# Sequence changes in a minibinder against a glycosyltransferase 2-like domain

The binder covers a mixed surface of its target: exposed strand edges lined with greasy and aromatic side chains, flanked by a helix and by loops carrying charged residues of both signs. The target is the glycosyltransferase 2-like domain-containing protein from Gordonibacter sp. An230, possibly one domain of it; related enzymes transfer sugars from activated donors. The binder is a 64-residue minibinder.

Target sequence: MSCGKGGAMRAAEGKACDYDVVVRAACAEPTLSVIVAVHDMEANGYLADLLASFDAQDCEAGRVEYVLADDCSSDGSLAQAVAWAEGRDDATVIHLYENMRQGAARNRAIDESRGRWFSIVDADDAVSSDYASSILVAADETGADAIVVRWIQLADEGMKPIAKTRQEAAREVTPHER

Starting binder sequence: MEYYDDSFAIAFSRKVKKVDKNAEAAYKLQKEIKDAYNRYGLSPEEFDELAEELISEFLKELSQ

Folding the sequences together gives this model.
Amino acid sequence: MSCGKGGAMRAAEGKACDYDVVVRAACAEPTLSVIVAVHDMEANGYLADLLASFDAQDCEAGRVEYVLADDCSSDGSLAQAVAWAEGRDDATVIHLYENMRQGAARNRAIDESRGRWFSIVDADDAVSSDYASSILVAADETGADAIVVRWIQLADEGMKPIAKTRQEAAREVTPHER
Amino acid sequence: MEYYDDSFAIAFSRKVKKVDKNAEAAYKLQKEIKDAYNRYGLSPEEFDELAEELISEFLKELSQ
Repeated sequence: MSCGKGGAMRAAEGKACDYDVVVRAACAEPTLSVIVAVHDMEANGYLADLLASFDAQDCEAGRVEYVLADDCSSDGSLAQAVAWAEGRDDATVIHLYENMRQGAARNRAIDESRGRWFSIVDADDAVSSDYASSILVAADETGADAIVVRWIQLADEGMKPIAKTRQEAAREVTPHER
Repeated sequence: MEYYDDSFAIAFSRKVKKVDKNAEAAYKLQKEIKDAYNRYGLSPEEFDELAEELISEFLKELSQ
């Protein structure tokens, strides 16, 4: 479904809102909201890959919500996101009536999100199965303003382990300096 | 072995009021750090120092 001006779906007046919430996640108090802006990612296959990586997340139900903002895609992106979100209860899909650029789409997704933390995932960039859980472990342990996670090989184990790092910078980068 | 698509993630606390209104800037920060990591082959320590510096500067700018 390509994005039009939404003429068939727009309100007769009160155009203060520039998007609709098409699917809303059921969970009330997630810890983490994963934010994705989507524009024309169905036809090239990237959205399918991303959504499969979200299906593969290894974390407790209710801890994570996914908030996808369709930035007026002209391919099947909105329909694909909606079908995926309706098959689960932790996903919200919003649809912007006009292509407002990815930053605006991300802002709207964040506005509709309910997590105490949020992270931003690029629509063409699938994530590992421990993406959300790695953030959640840090979130449960910190009162900082930001969490940084990365994955590296730990040589001492002779394996390819994923190591999480919670930066001291997370505490130092807080704008709250009192 | 620092070659991984999603080898890096940042999450922001919602209590940081201005960060939720600056999603584009937060996204660009994330991309800058990831690009530097991929381009230079940073050691874990070098990555931590870079990320700390850039995130600290970003949050300081949000606080005016």

All structures here are computed, and the effect of each swap is inferred from how a structure prediction model rates the interface; nothing is measured.

In the starting model, the binder's first strand (residues 7 to 13) pairs through its backbone with the target's W151, V149, I147 and D145, and also with F118. Binder helix 1 lies near the target's R106, N107, I120 and D122. Helix 2 lies near V148, R150 and D145. Each step below is compared with the baseline, the best design so far.

## 1. A9G + S63A

Predicted effect on affinity, A9G + S63A: beneficial. The new design becomes the baseline. Binder A9, in strand 1, touches the target's Y131 and W151; G9 gives up those side-chain contacts but keeps its backbone pairing with V149. Residue 63, in helix 2, has no lasting target contact before or after. The whole binder also settles differently, so the cause is uncertain, but glycine's small size may ease the fit beside two bulky aromatics.

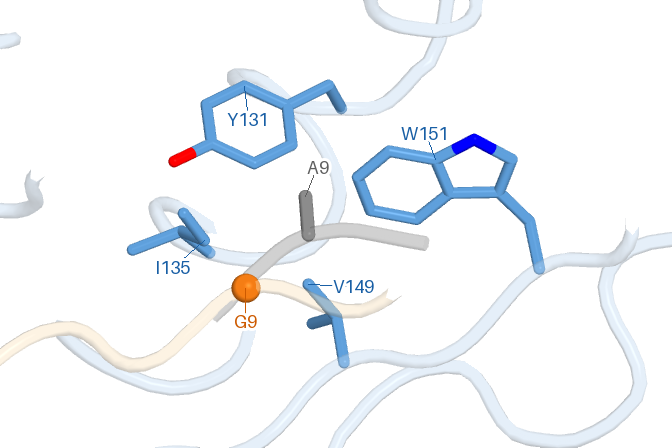
Close-up of A9G, with the old side chain gray, the new one orange and target residues Y131, I135, V149 and W151 blue. Each close-up shows one of several predicted models, with close polar atoms joined by dashes; the text counts only contacts that most of the models share.

## 2. F8V + E49D + E52V

Outcome for F8V + E49D + E52V: the binder is likely tighter than the baseline, and it replaces it. In strand 1, F8 rests against the target's V148 and R150, while V8 makes only light contact there. In helix 2, E52 loses its salt bridge with R171, and V52 grazes V173; residue 49 stays clear of the target. Binder Y37 now reaches R150, and F47 and A51 reach V148. A smaller residue 8 may leave room for these neighbors, though the three swaps are not separated.

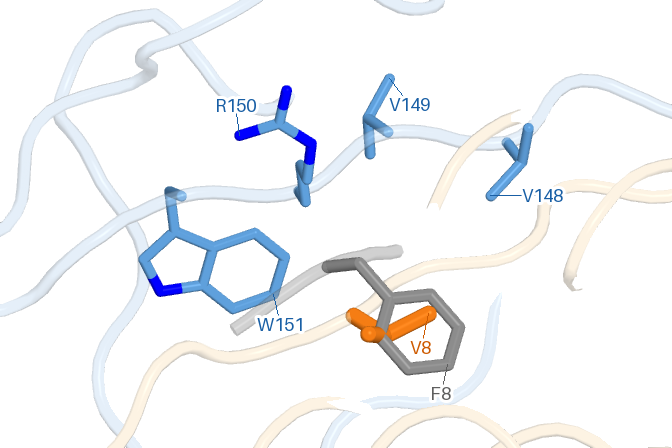
Close-up of F8V, with target residues V148, V149, R150 and W151.

## 3. S13I + K31Y

Bearing the S13I + K31Y substitutions, the binder is predicted to bind the target much less strongly, so the baseline stays. At the end of strand 1, I13 keeps S13's contacts with the target's W117 and D145, including the backbone pairing, and adds R116. In helix 1, K31 has a salt bridge with D122 that Y31 cannot form. Losing that charge pair probably hurts, but the binder also shifts, and the bulkier residue 13 may share the blame.

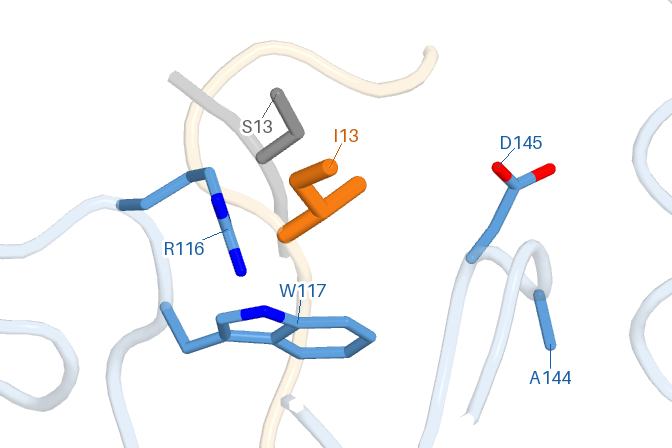
Close-up of S13I, with target residues R116, W117, A144 and D145.

## 4. Y3N + S13T

Here is the call for Y3N + S13T: predicted binding is down, and the baseline is kept. Binder Y3, in the leading loop, only brushes the target's Q153, and N3 loses even that. T13 retains every listed contact of S13, with W117 and D145. Elsewhere K15 drops its hydrogen bond to the backbone of G143, while K21 gains a salt bridge with D111. The contacts do not clearly explain the decline; threonine's extra bulk is one possibility.

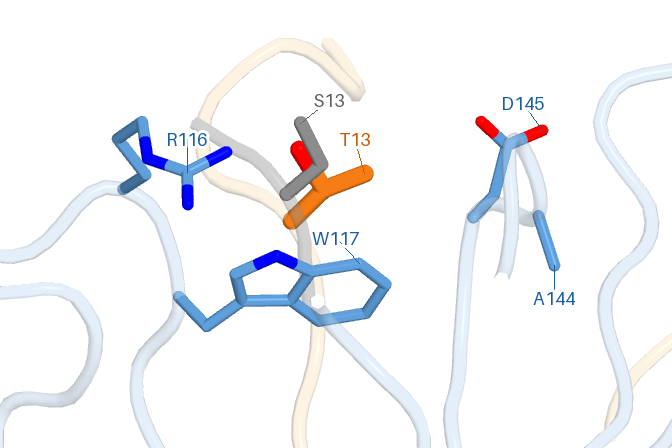
Close-up of S13T, with target residues R116, W117, A144 and D145.

## 5. S7D + V19A + K34A

In the S7D + V19A + K34A variant, recognition of the target is predicted to be poorer than in the baseline, which remains in place. Binder S7, in strand 1, hydrogen-bonds to the target's D125; D7 puts a second negative charge there instead, though its backbone pairing with W151 survives. A19 still touches F118, and K34 loses only a light contact with D125. Repulsion between the two acids is the likeliest reason, without proof that it acts alone.

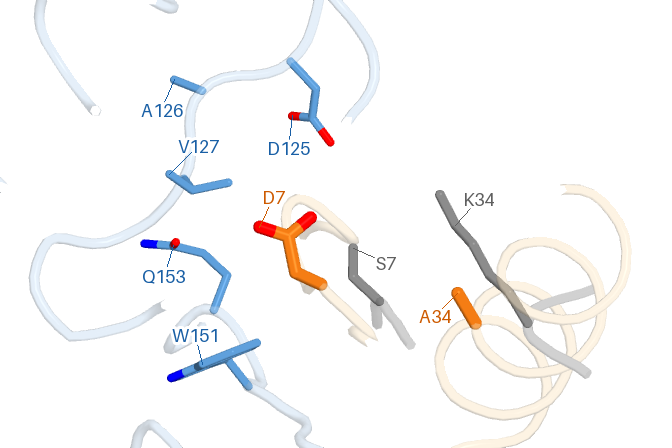
Close-up of S7D and K34A, with target residues D125, A126, V127, W151 and Q153.

## 6. A11M + F47L

Predicted effect on affinity, A11M + F47L: strongly detrimental. The baseline is unchanged. In mid-strand 1, A11 sits against the target's I135 and pairs with I147. M11 keeps both and spreads onto S119, I147 and V149. In helix 2, F47 covers V148 and R150, but L47 reaches neither. The lost aromatic contact may matter, as may crowding from the longer methionine; the step cannot tell them apart.

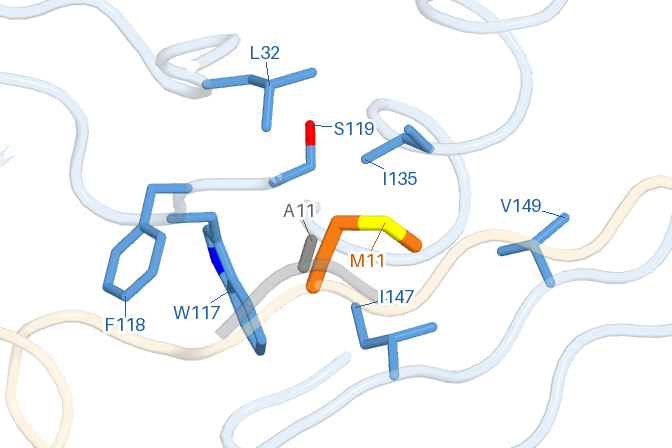
Close-up of A11M, with target residues L32, W117, F118, S119, I135, I147 and V149.

## 7. V8M + V19L + D20I

Outcome for V8M + V19L + D20I: the binder is likely looser than the baseline, which carries on. M8 makes firmer contact with the target's R150 than V8 does. In the loop before helix 1, however, L19 loses V19's contact with F118, and I20 loses D20's light touches on N107, I110 and F118. R14 and K15 also drop hydrogen bonds to the S113–G115 loop and to G143. The binder moves as a whole, so these losses may reflect poor accommodation of the larger side chains.

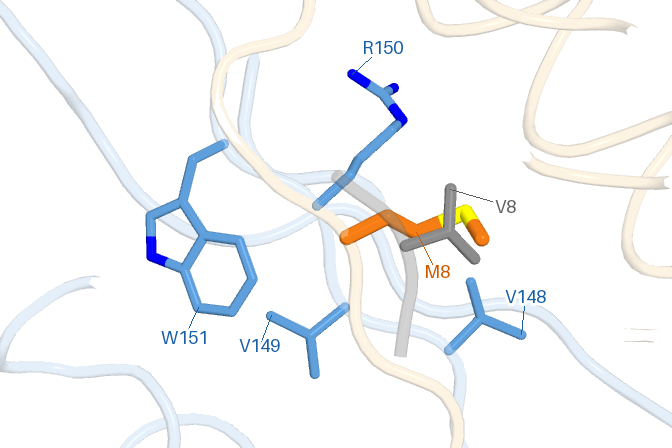
Close-up of V8M, the old binder laid onto the new pose, with target residues V148, V149, R150 and W151.

## 8. A11V + K15M + Y27L

Bearing the A11V + K15M + Y27L substitutions, the binder is predicted to bind the target much less strongly, and the baseline holds. V11 keeps A11's contacts with the target's I135 and I147 and adds W117. K15 hydrogen-bonds to the backbone of G143 and A144, whereas M15 makes no stable contact. In helix 1, L27 still lies against R106, I120 and D122 but loses Y27's hydrogen bond to D122. Removing two polar partners is a plausible cause, with their shares unknown.

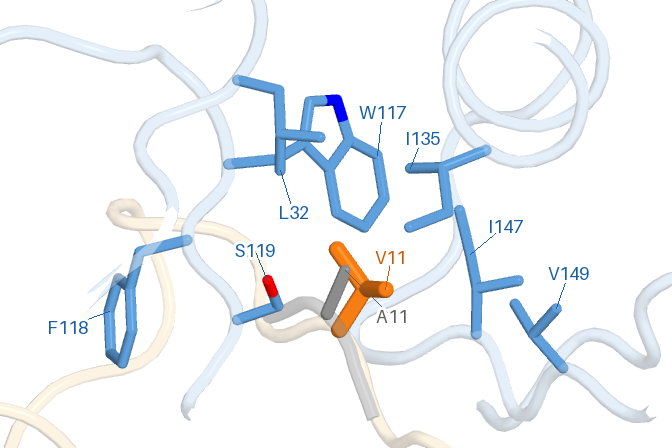
Close-up of A11V, with target residues L32, W117, F118, S119, I135, I147 and V149.

## 9. D5N + F47M + L59V

Here is the call for D5N + F47M + L59V: predicted binding is flat, so the baseline is not replaced. N5 gains backbone pairing with the target's Q153, which D5 only skims. In helix 2, M47 holds R150 but gives up V148, and V59 holds D145 but gives up P175. D48 picks up a salt bridge with R150. Small gains and losses may simply cancel.

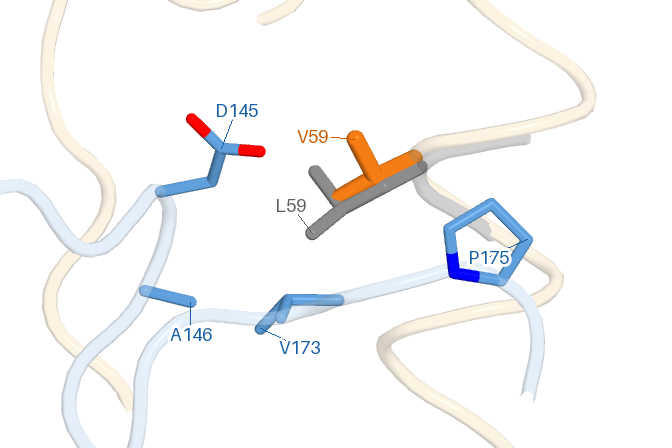
Close-up of L59V, with target residues D145, A146, V173 and P175.

## 10. F12S + D20L + I55F

In the F12S + D20L + I55F variant, recognition of the target is predicted to be far poorer than in the baseline, which stays. Binder F12, in strand 1, pairs with the target's F118 and covers F118 and A146; D20 touches the helix nearby, and I55 sits on V148 and V173. The model no longer places the variant reliably, so its new contacts cannot be read. Trading a large aromatic for small, polar serine is the likeliest harm, but the other swaps are not excluded.

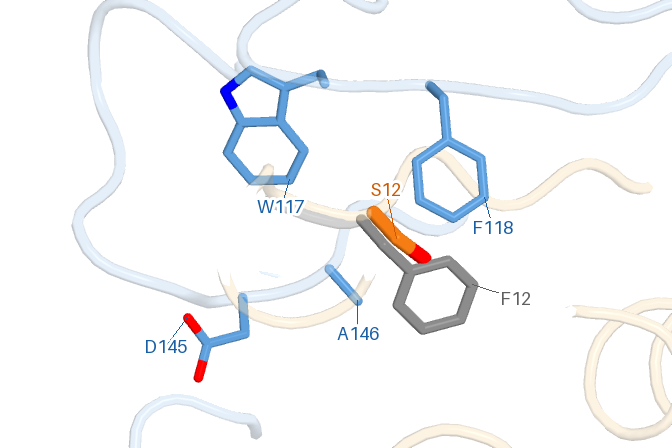
Close-up of F12S, with target residues W117, F118, D145 and A146.

## 11. D20Y + A23R

Predicted effect on affinity, D20Y + A23R: none expected. The baseline is retained. At the start of helix 1, A23 has only glancing contacts, while R23 forms a salt bridge with the target's D111, hydrogen-bonds to the backbone of N107 and covers I110. Y20 keeps just a light touch on N107. The binder shifts, and R14, K15 and V16 lose contacts with S113, G143 and D145. Those losses may offset the new charge pair.

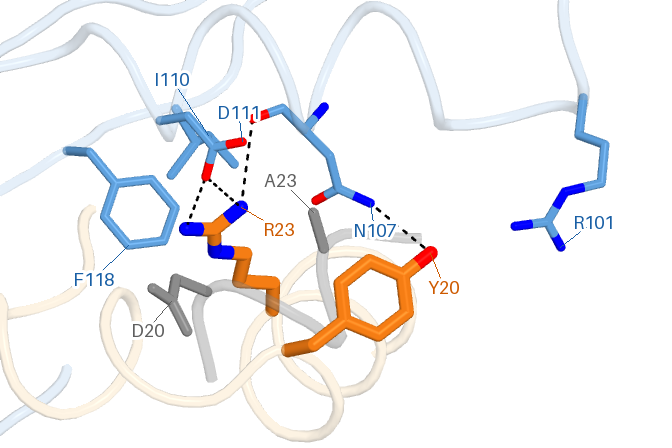
Close-up of A23R and D20Y, with target residues R101, N107, I110, D111 and F118.

## 12. F12G + V19S

Outcome for F12G + V19S: the binder is likely far looser than the baseline, which is kept. Both original side chains rest against the target's F118, and F12 also covers A146. Glycine has no side chain to do this, and serine is small and polar. Again the binder cannot be placed reliably, so no new contacts can be listed. Loss of greasy cover over F118 is a reasonable inference, shared between the two swaps.

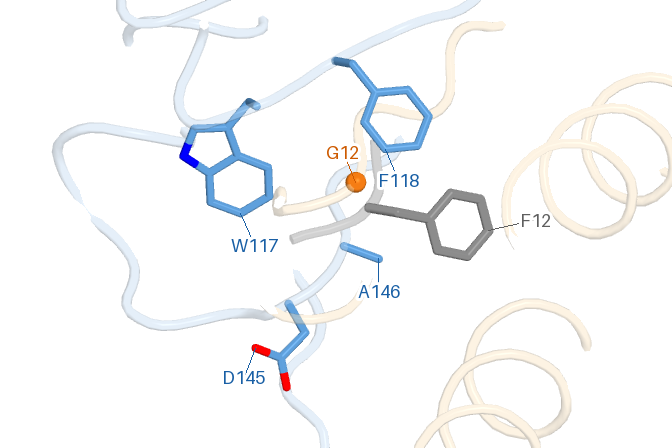
Close-up of F12G, with target residues W117, F118, D145 and A146.

## 13. S7N + A26I

Bearing the S7N + A26I substitutions, the binder is predicted to bind the target more strongly, and it becomes the baseline. N7 exchanges S7's hydrogen bond to the target's D125 for one to Q153, keeping its contacts with W151. In helix 1, A26 touches nothing lasting, but I26 covers F118 and I120. A23 also regains its backbone hydrogen bond to N107. The added greasy contact and a neutral residue near D125 both fit the gain; neither is isolated.

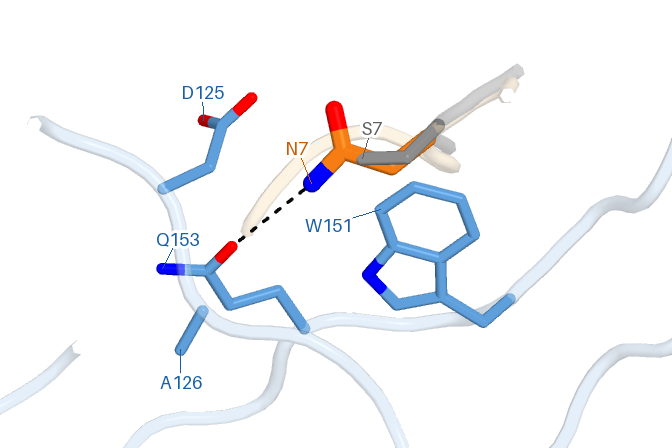
Close-up of S7N, with target residues D125, A126, W151 and Q153.

## 14. S13H + V19T

Here is the call for S13H + V19T: predicted binding is sharply down, and the baseline stands. H13 keeps S13's contacts with the target's W117 and D145. T19, more polar than V19, loses F118 and only grazes N107. N7 also loses its hydrogen bond to Q153, and V16 its contact with D145. The weaker cover over F118 may contribute, as may histidine's bulk.

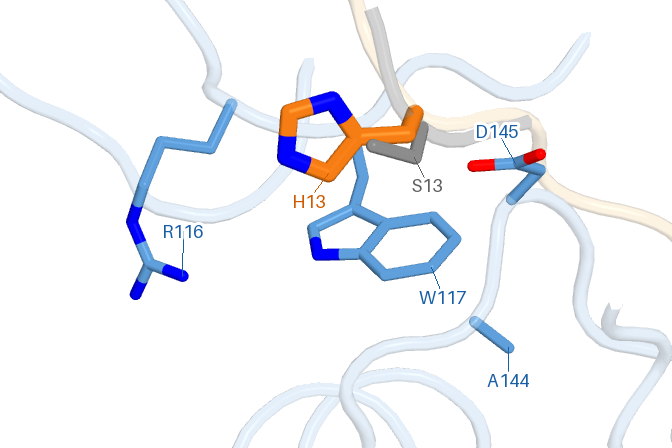
Close-up of S13H, with target residues R116, W117, A144 and D145.

## 15. S13K + V16Y

In the S13K + V16Y variant, recognition of the target is predicted to be poorer than in the baseline, which is unchanged. K13 preserves S13's contacts with W117 and D145, and Y16 adds a hydrogen bond to D145. Yet V19 comes away from F118, and L59 moves from D145 to V173. Two larger side chains may disturb their surroundings, despite the local gain.

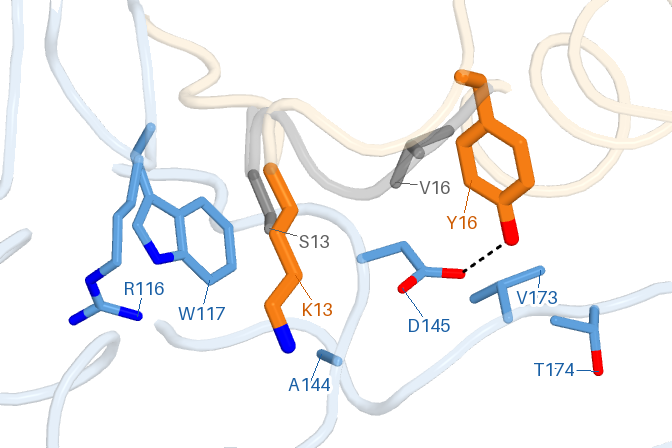
Close-up of S13K and V16Y, with target residues R116, W117, A144, D145, V173 and T174.

## 16. D20W + A23P

Predicted effect on affinity, D20W + A23P: strongly detrimental. The baseline is not replaced. W20 gains the target's F118, and P23 keeps R106 and N107 while adding I110. What disappears is A23's backbone hydrogen bond to N107, which may explain the drop, though the much larger residue 20 could also contribute.

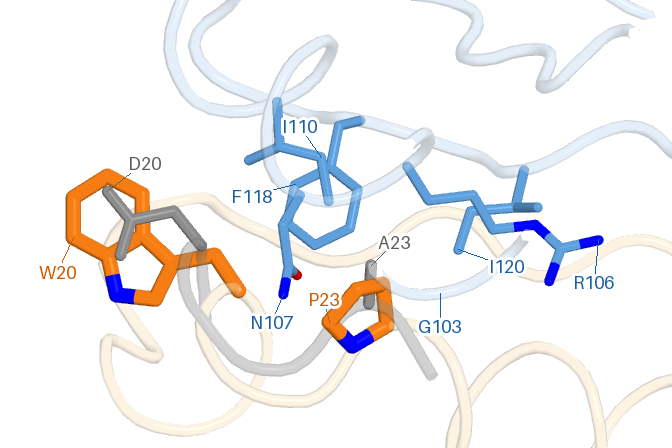
Close-up of A23P and D20W, with target residues G103, R106, N107, I110, F118 and I120.

## The final design and what this target wants

The best design is the one from step 13, predicted to bind far better than the start. It carries A9G, S63A, F8V, E49D, E52V, S7N and A26I.

Final binder sequence: MEYYDDNVGIAFSRKVKKVDKNAEAIYKLQKEIKDAYNRYGLSPEEFDDLAVELISEFLKELAQ

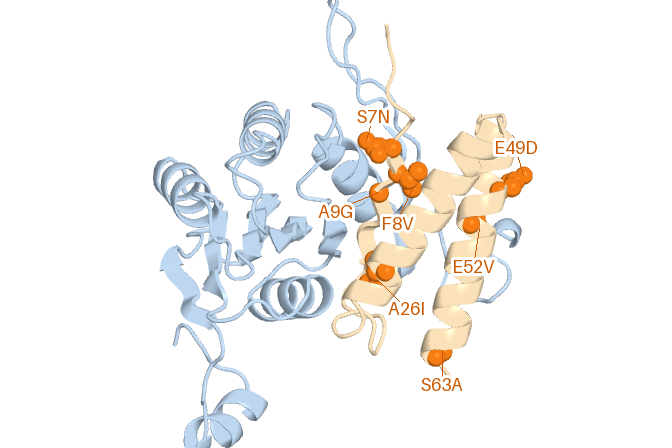
The whole final complex, with the target pale blue, the binder pale orange and side chains that differ from the start as orange spheres.

The predictions favor a slim first strand. Glycine at 9 and valine at 8 arrive with gains, while larger swaps at 11 and 13 always accompany losses, even when their local contacts survive. Position 7 seems to want a small, neutral polar residue: asparagine comes with a gain, aspartate beside the target's D125 with a loss.

The target's F118 calls for greasy cover. Phenylalanine at 12 is the safest choice, since both replacements come with a collapse of the predicted interface; valine at 19 and isoleucine at 26 support it. Helix 1 does best keeping K31 and Y27 for the target's D122, and K15 should stay polar and long enough to reach the backbone at G143. In helix 2, D48 suits the target's R150, and residue 47 tolerates methionine in a mixed step, whereas leucine appears in a failed one.

At 23, alanine or arginine looks acceptable and proline risky. No swap at 20 brings a gain. Most steps combine swaps, so these preferences are leads to test one at a time, not settled rules.